The starting design is a 67-residue minibinder that lays its first helix across a DUF2203 domain-containing protein from an Elusimicrobiota bacterium. All structures and binding effects described here are computed, and none is measured.

Target sequence: MRYFSVKEAEALIGDLEEIFARARALRDQAEKKAQNVRALEEADTDPASAALERGQLMFLANGINECLGQVAALGAVPKGLDPALVDFPHRLDGREVYLCWSAGEKNISHYHGIEEGFGGRTPLPKKKAAS

Starting design: MLSEEEEVIEFQLAITFTLKYQVTGSIEAVEDAMFEYAKRHPKYEKIIEMAFDEFLEVVRRRRRRRR

The predicted pose of the binder on its target:
Amino acid sequence: MRYFSVKEAEALIGDLEEIFARARALRDQAEKKAQNVRALEEADTDPASAALERGQLMFLANGINECLGQVAALGAVPKGLDPALVDFPHRLDGREVYLCWSAGEKNISHYHGIEEGFGGRTPLPKKKAAS
Amino acid sequence: MLSEEEEVIEFQLAITFTLKYQVTGSIEAVEDAMFEYAKRHPKYEKIIEMAFDEFLEVVRRRRRRRR
Repeated sequence: MRYFSVKEAEALIGDLEEIFARARALRDQAEKKAQNVRALEEADTDPASAALERGQLMFLANGINECLGQVAALGAVPKGLDPALVDFPHRLDGREVYLCWSAGEKNISHYHGIEEGFGGRTPLPKKKAAS
Repeated sequence: MLSEEEEVIEFQLAITFTLKYQVTGSIEAVEDAMFEYAKRHPKYEKIIEMAFDEFLEVVRRRRRRRR
């Protein structure tokens, strides 16, 4: 798997913001479709419309999963959608960690061990001697 | 430990379970679907169960916010 420097991960933030904005919009649409499907199935008076709405729900669900695949294709690991969370494989002082990003964060400022997850994340050292 | 590919699959399954919950309104229906899927894919049973647990966390987090 690809390992990212902090700069490499930060270079992807713009793309990740766009992908997750689309994924969340598709999820919002999918949730509305699911409510429509449920209502139509409970009423049980229009099976053709229920079938159409289920097909549209499937299309939206596939779209969400395609967005997650795009994140994975960048070499990152999608970890959540609400909130949007991404981990990047990284080496810190010879050990493997994940750089951790949540949508809205302007830079990569935290990491966690492979087994710790978002809730156990630790601030990165901020010292940059020169560019 | 899940590989990075397995982590993506786990998350995609959690989204699928969440949408099935929205259609059915029933955690039990999602749990039944989880068991049927695990039966058809026994070598992925752990990933499927982890995805169901993630789905439950998402549902519970949303209920706390929606008061």

At one end of this helix, the binder's Glu4 and Glu7 rest on the target strand at Val77, and Glu7 forms a salt bridge with the target's Lys79. In the middle, the binder's Val8, Phe11, Gln12 and Ile15 cover the target's helical Ile64, Asn65, Leu68 and Ala72, along with the stretch from Pro78 to Leu81. Farther on, the binder's Leu19, Gln22 and Val23 meet the target's Ala30, Glu31, Ala34 and Ala61. Every change below is made in the binder, and the residues it is said to contact belong to the target.

## Design 1: positions 15 and 62

Ile15Val + Arg62Asn alters an isoleucine that rests on the target's Ile64 and Leu68, and a third-helix arginine that pairs with Glu31 but lies near the positive Arg27. The design ranks about level with the start, which remains the running best. Val15 only grazes its neighbours, and Asn62 has no lasting contact. Losing an attraction and a repulsion together may roughly cancel out.

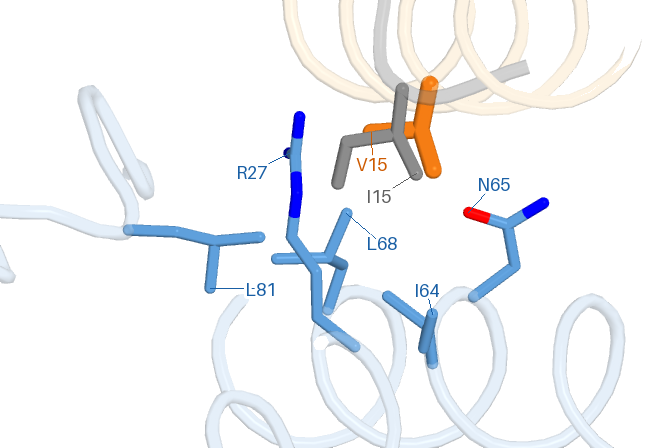
Ile15Val near the target's Ile64, Asn65 and Leu68, with the old side chain gray, the new one orange and target residues blue. These views use one predicted model apiece and draw its polar contacts as dashes; the text follows the consensus of the predictions, so the two can differ.

## Design 2: position 22

Gln22Ile replaces a polar side chain lying against the target's Glu31. Computed binding goes up sharply, and this becomes the running best. Ile22 packs against Ala30 as well as Glu31, and its backbone hydrogen-bonds to Arg38. The pose shifts, taking the binder's N-terminal end from the target's Met1 and Val77 toward Glu115 and Gly117. A branched hydrocarbon probably suits the small, nonpolar Ala30 better than an amide does.

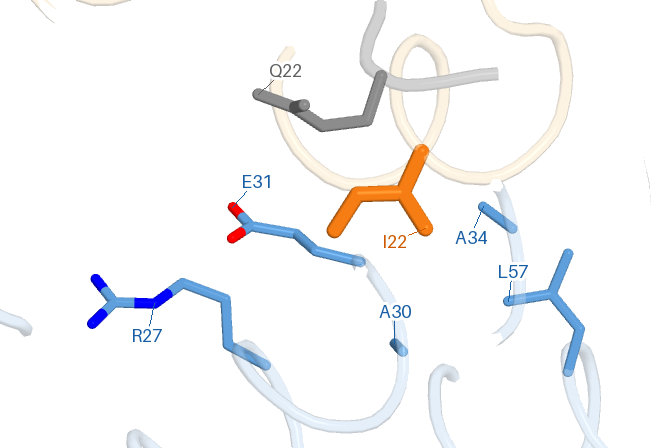
Gln22Ile beside the target's Ala30, Glu31 and Ala34.

## Design 3: positions 8 and 11

Val8Thr + Phe11Tyr adds a hydroxyl at each of two sites. Val8 now lies against the target's Lys79, while Phe11 sits among Leu68 and Pro78 through Leu81. The design ranks far worse, and no reliable pose emerges. The tyrosine hydroxyl may fit poorly in that largely nonpolar site, though the two changes are not tested apart.

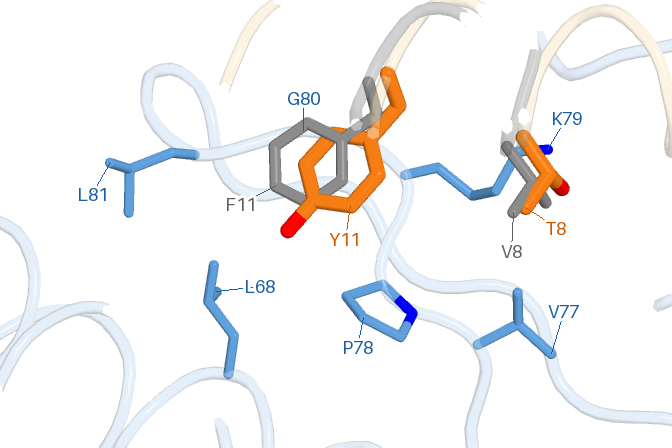
Phe11Tyr and Val8Thr with the target's Leu68 and Val77 through Leu81.

## Design 4: positions 7, 11 and 19

Glu7Lys + Phe11His + Leu19Phe changes the salt-bridge partner of the target's Lys79, the ring beside Leu68, and a leucine touching Ala61. The modelled interface deteriorates severely, leaving the binder's placement uncertain. Plausible causes include a positive charge facing Lys79 and a polar ring in a nonpolar site.

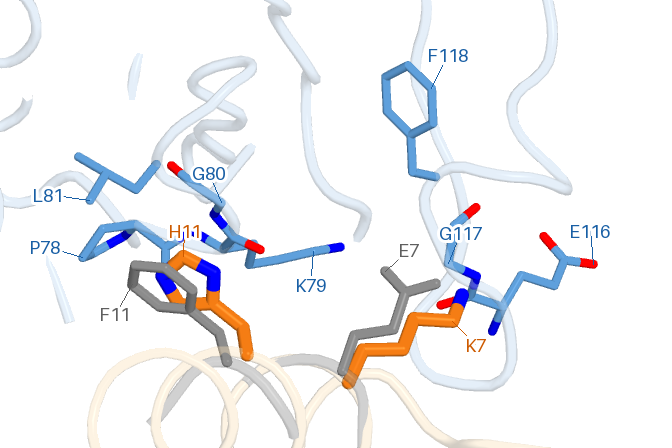
Phe11His and Glu7Lys, laid onto the earlier pose, near the target's Pro78 through Leu81 and Glu116 through Phe118.

## Design 5: positions 11, 15 and 66

In Phe11Glu + Ile15Trp + Arg66Ser, the first two original residues share the target's Leu68 and Leu81, while Arg66 just brushes Gln35. Computed binding falls steeply. There is no dependable pose to inspect, but burying a carboxylate among leucines is likely to be costly, and tryptophan may crowd the same patch.

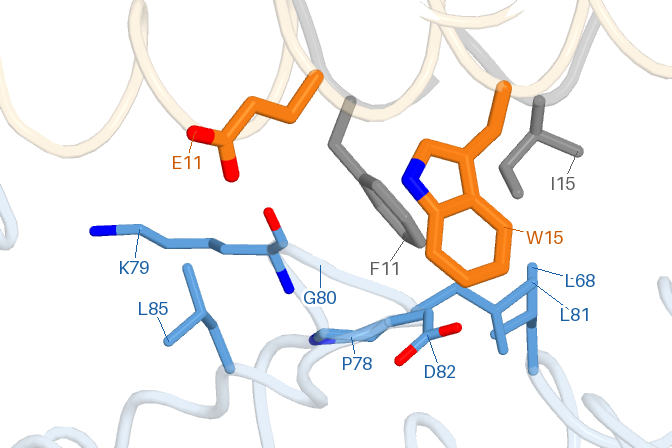
Phe11Glu and Ile15Trp, laid onto the earlier pose, near the target's Leu68, Lys79 and Leu81.

## Design 6: positions 7 and 11

Glu7Gln + Phe11Trp neutralizes the glutamate paired with the target's Lys79 and enlarges the ring lying on Leu68 and Pro78 through Leu81. This design ranks far below the running best and has no convincing placement. The indole may be too large, and the loss of the salt bridge may add to the cost.

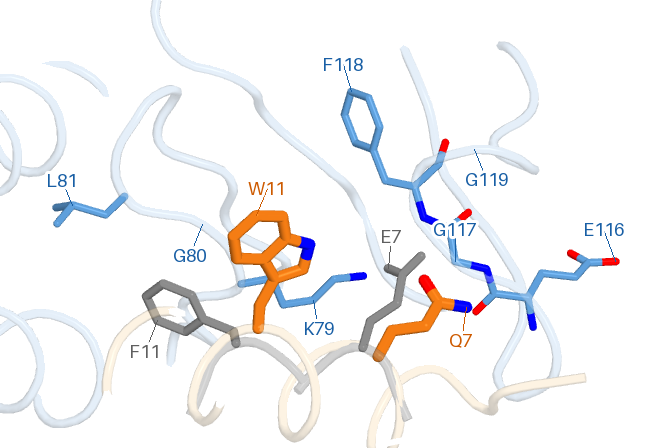
Phe11Trp and Glu7Gln, laid onto the earlier pose, near the target's Lys79 through Leu81 and Glu116 through Gly119.

## Design 7: position 22

Ile22Leu moves the branch point of the side chain that contacts the target's Ala30 and Glu31. The modelled interface deteriorates greatly. Leu22 lies on Glu31 and Ala34 instead, and the pose shifts, regaining several starting contacts while losing those to Glu115 and Gly117. Since the two residues are isomers, shape appears to matter here beyond hydrophobicity.

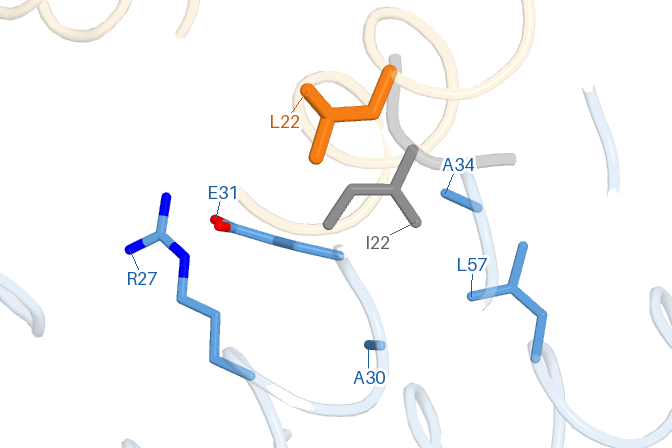
Ile22Leu beside the target's Ala30, Glu31 and Ala34.

## Design 8: positions 1, 8 and 54

Met1Ser + Val8Thr + Glu54Gln changes a methionine that grazes the target's Gly119, the valine on Lys79, and a glutamate with no regular partner. The design ranks better and becomes the running best, carrying all three changes forward. Thr8 keeps the Lys79 contact, while Ser1 and Gln54 hold none. The binder's Glu4 gains a hydrogen bond to the target's His112 and packs against Asp87. No single change can be credited, but the tolerance of Thr8 points to Tyr11 as the likelier problem in design 3.

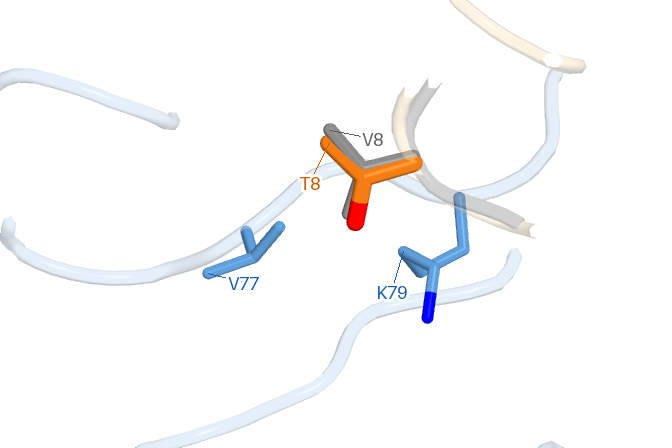
Val8Thr next to the target's Val77 and Lys79.

## Design 9: positions 9 and 16

Ile9Lys + Thr16Leu changes two first-helix residues, neither in sustained contact with the target. Computed binding goes down a long way. The new side chains make no lasting contact either. The binder's Ile22 loses its backbone hydrogen bond to the target's Arg38 and gains Leu57, but the contacts do not explain so large a drop.

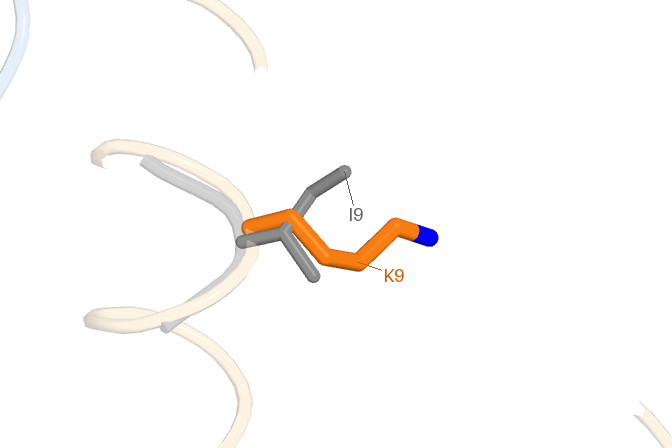
Ile9Lys, with no target residue close enough to be drawn.

## Design 10: positions 4 and 62

Glu4Tyr + Arg62Lys alters two salt-bridging residues. Glu4 pairs with the target's Lys79 and hydrogen-bonds to His112 and the backbone of Ile114 and Glu116, while Arg62 pairs with Glu31. The result ranks much worse. Lys62 keeps its salt bridge, and Tyr4 hydrogen-bonds to Asp87, but the other polar links at position 4 are gone. The binder's N-terminus also lets go of Glu115 and Gly117, which suggests that this pose relies on the Glu4 network.

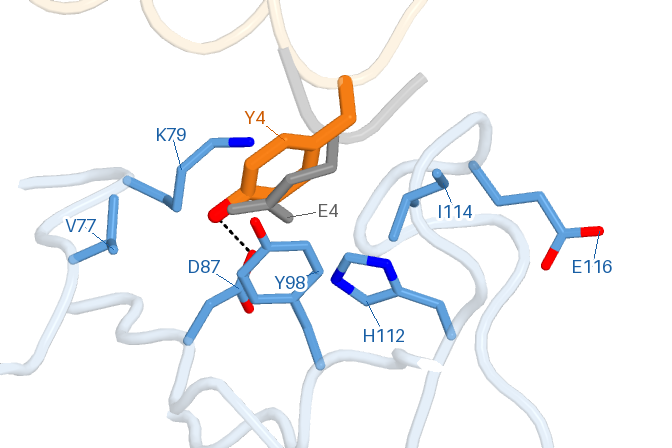
Glu4Tyr among the target's Lys79, Asp87, Tyr98, His112 and Ile114.

## Design 11: positions 7, 19 and 62

Glu7Arg + Leu19Lys + Arg62Glu reverses the charges paired with the target's Lys79 and Glu31, and puts a charge in place of a leucine now touching Ile64. Computed binding drops heavily, and the binder finds no settled pose. Both salt bridges would become repulsions, and lysine is probably a poor match for Ile64.

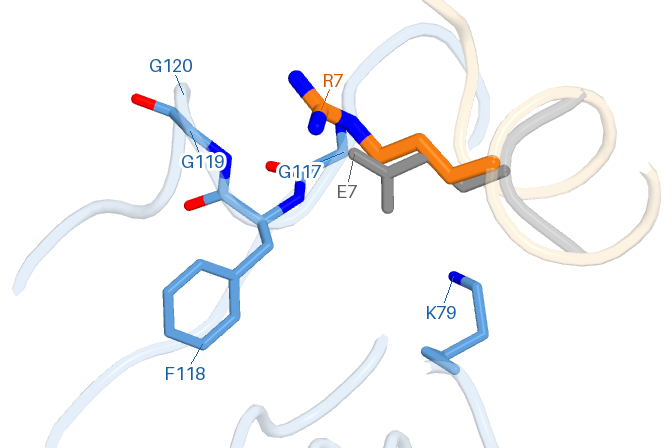
Glu7Arg, laid onto the earlier pose, near the target's Lys79 and Gly117 through Gly120.

## Design 12: position 7

Glu7Gln on its own removes the charge from a residue that pairs with the target's Lys79, lies near Asp87, and contacts Gly117 and the Phe118 backbone. The modelled interface deteriorates. Gln7 retains Gly117 and Phe118 but loses Lys79, and the binder's Leu2 loses its backbone bond to Gly117. In this pose, the salt bridge seems to be worth more than relief from the repulsion with Asp87.

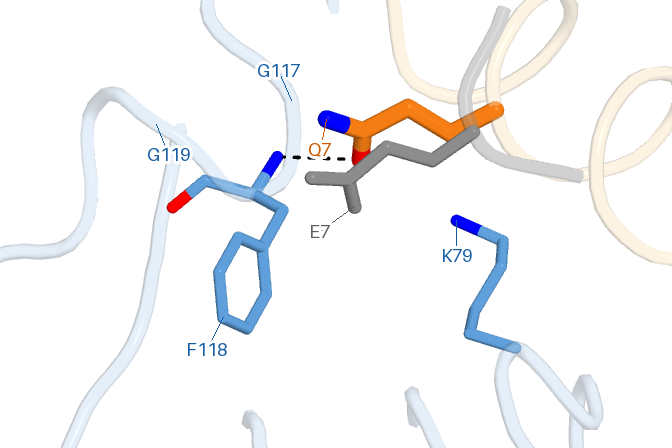
Glu7Gln beside the target's Lys79, Gly117 and Phe118.

## Design 13: positions 21 and 25

Tyr21Leu + Gly25Met changes a tyrosine whose backbone hydrogen-bonds to the target's Arg38, and a loop glycine that skims the same arginine. The design ranks far worse and cannot be placed with confidence. The contacts offer little explanation, although the loop may need glycine's backbone freedom.

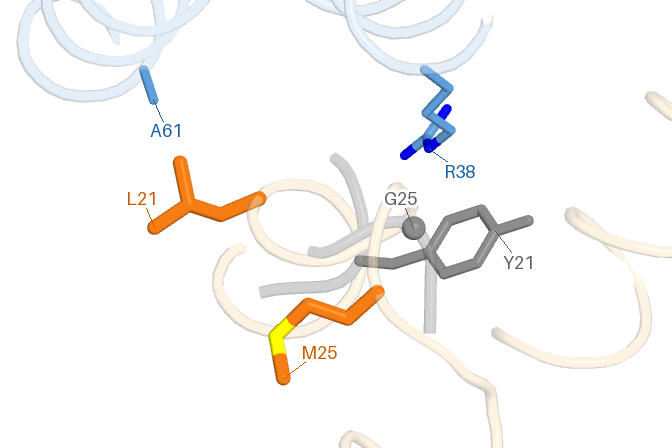
Tyr21Leu and Gly25Met, laid onto the earlier pose, with the target's Arg38 and Ala61.

## Design 14: positions 11, 15 and 21

Phe11Trp + Ile15Lys + Tyr21Glu replaces two residues resting on the target's Leu68 and the tyrosine whose backbone meets Arg38. Again the modelled interface deteriorates badly, with no trustworthy pose. Extra bulk and a new charge beside Leu68 are both plausible causes.

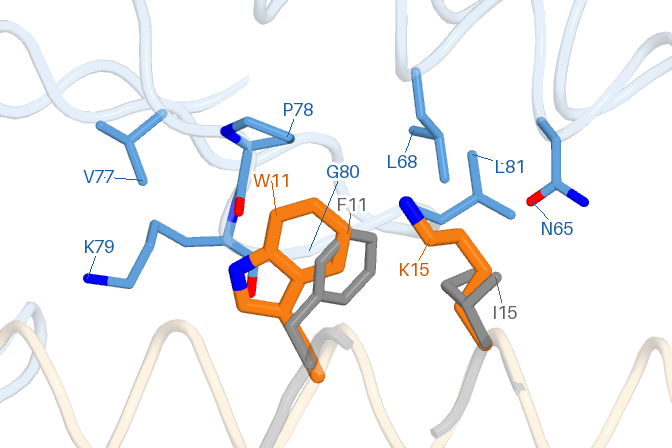
Phe11Trp and Ile15Lys, laid onto the earlier pose, near the target's Asn65, Leu68 and Pro78 through Leu81.

## Design 15: positions 10, 11 and 16

Glu10Arg + Phe11Leu + Thr16Leu changes the ring lying on the target's Leu68 and Pro78 through Leu81, plus two residues without stable contacts. Computed binding goes up, and all three changes enter the running best. Leu11 keeps the ring's partners except Leu81, Leu16 lightly touches Ala61 and Asn65, and Arg10 sits near the like-charged Lys79. The pose shifts, returning the binder's Glu4 to the target's Met1 and Val77. The smaller side chain at position 11 may let the helix settle differently. The presence of Leu16 here also casts suspicion on Lys9 in design 9.

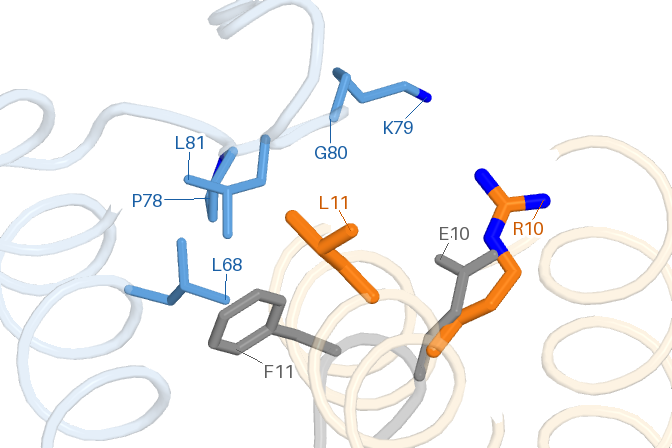
Phe11Leu and Glu10Arg near the target's Leu68 and Pro78 through Leu81, with the old binder laid onto the new pose.

## Design 16: position 11

Leu11Phe restores the ring in place of the leucine touching the target's Leu68, Pro78, Lys79 and Gly80. The design ranks far worse. Phe11 regains Leu81, and the binder's N-terminus swings back toward Glu115 and Gly117. This single change shows that the predictions prefer leucine in the present background, probably because its size suits the newer pose.

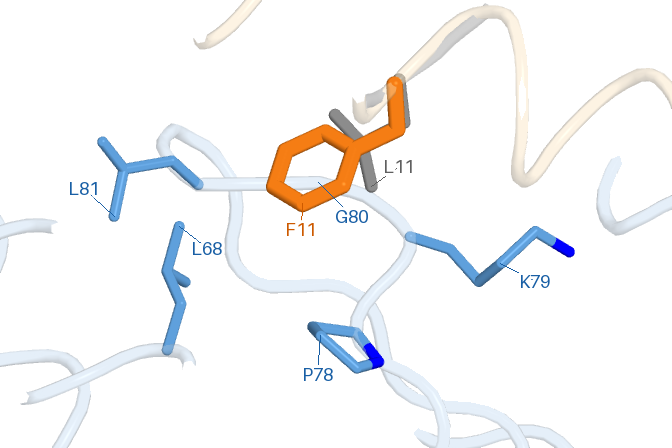
Leu11Phe near the target's Leu68 and Pro78 through Leu81, with the old binder laid onto the new pose.

## Design 17: positions 4, 7 and 23

Glu4Pro + Glu7Asp + Val23Ile changes residues touching, respectively, the target's Met1 and Val77, Val77 and Lys79, and Ala34 and Val37. Computed binding is essentially unchanged, and the changes are not kept. Pro4 and Asp7 preserve the earlier contacts, including the Lys79 salt bridge, while Ile23 also reaches the target's Arg54 and Leu57. These sites seem fairly tolerant in this pose, although opposing effects could be cancelling.

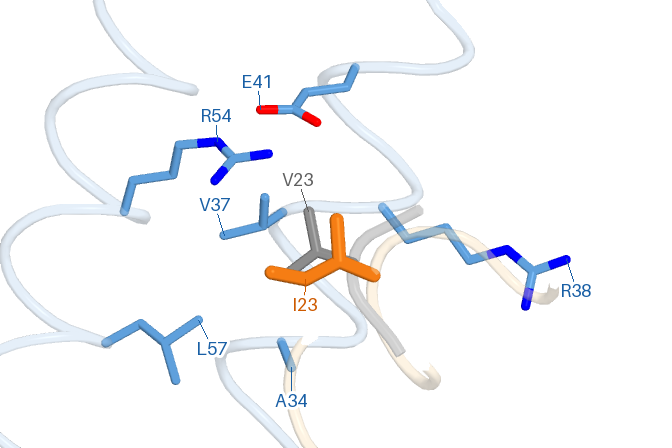
Val23Ile among the target's Ala34, Val37, Arg54 and Leu57.

## Design 18: positions 7 and 15

Glu7Gln + Ile15Val alters the glutamate that rests on the target's Val77 and pairs with Lys79, and the isoleucine on Ile64 and Leu81. The modelled interface improves, making this the running best. Gln7 hydrogen-bonds to Lys79 and Tyr98, Val15 keeps Ile64, and the binder's Thr8 gains Ala72. Unlike in design 12, the glutamine stays bonded to Lys79, which may explain the different outcome, though Val15 could equally contribute.

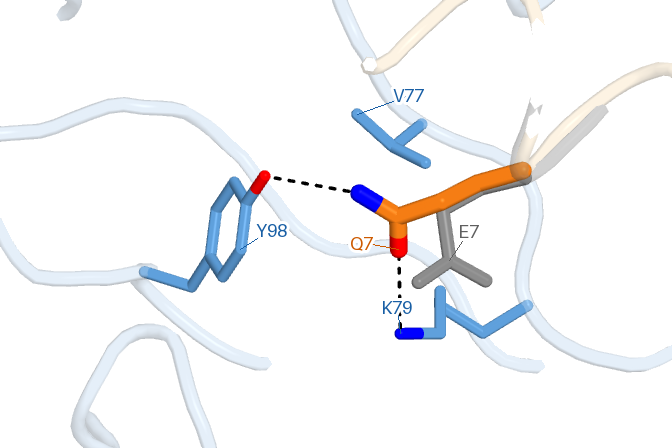
Glu7Gln with the target's Val77, Lys79 and Tyr98.

## Design 19: position 8

Thr8Met lengthens a side chain seated against the target's Ala72 and Pro78. Computed binding goes down markedly. Met8 makes only glancing contact with these residues, Leu68 and Gly69, while the binder's Gln12 loses a hydrogen bond to Asn65 and its packing on Leu68. The space probably fits only a short side chain, and a long one disturbs the next helical turn.

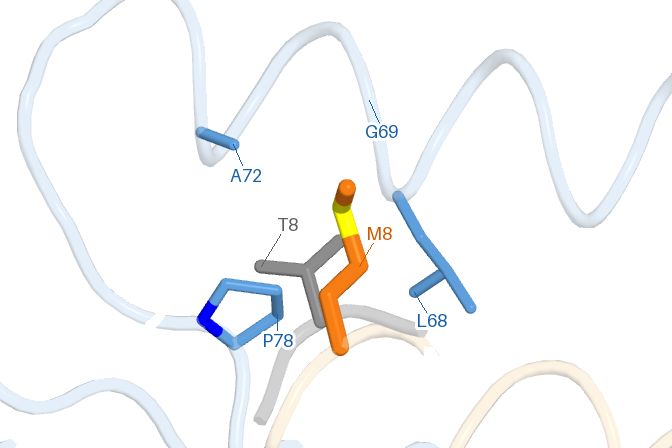
Thr8Met near the target's Leu68, Gly69, Ala72 and Pro78.

## The best design and what the target favors

Design 18 is the best overall, ranking far above the start with a confidently predicted interface. It carries Met1Ser + Glu7Gln + Val8Thr + Glu10Arg + Phe11Leu + Ile15Val + Thr16Leu + Gln22Ile + Glu54Gln.

Final sequence: SLSEEEQTIRLQLAVLFTLKYIVTGSIEAVEDAMFEYAKRHPKYEKIIEMAFDQFLEVVRRRRRRRR

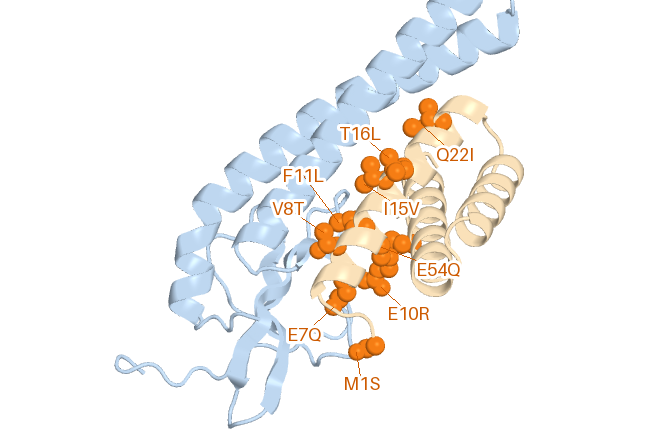
The whole final complex, with the target pale blue, the binder pale orange and side chains that differ from the start as orange spheres.

The predictions favor a helix presenting compact, mostly aliphatic side chains. The clearest preferences are leucine at binder position 11, against the target's Leu68 and Pro78 through Gly80, and isoleucine at 22, which ends up against Glu31, Ala34 and Gln35. Position 8 suits a short residue such as threonine beside Ala72 and Pro78. Valine or isoleucine serves at 15 and 23, and Leu19 covers the target's Ala30, Leu57 and Ala61.

Polar contacts border this core. Binder position 7 does best with an acid or amide that can bond to the target's Lys79, depending on the pose, and Gln12 hydrogen-bonds to the target's Asn65. From the binder's third helix, Gln54 reaches the backbone of the target's Lys79, and Arg61, Arg62 and Arg65 engage its Asp82, with Arg62 also pairing with Glu31.

The predictions disfavor methionine at 8, leucine at 22 and, in the final pose, phenylalanine at 11. On the weaker evidence of combined changes, they also argue against polar or larger residues at 11, tryptophan or lysine at 15, lysine at 9, and a positive charge at 7 or 19.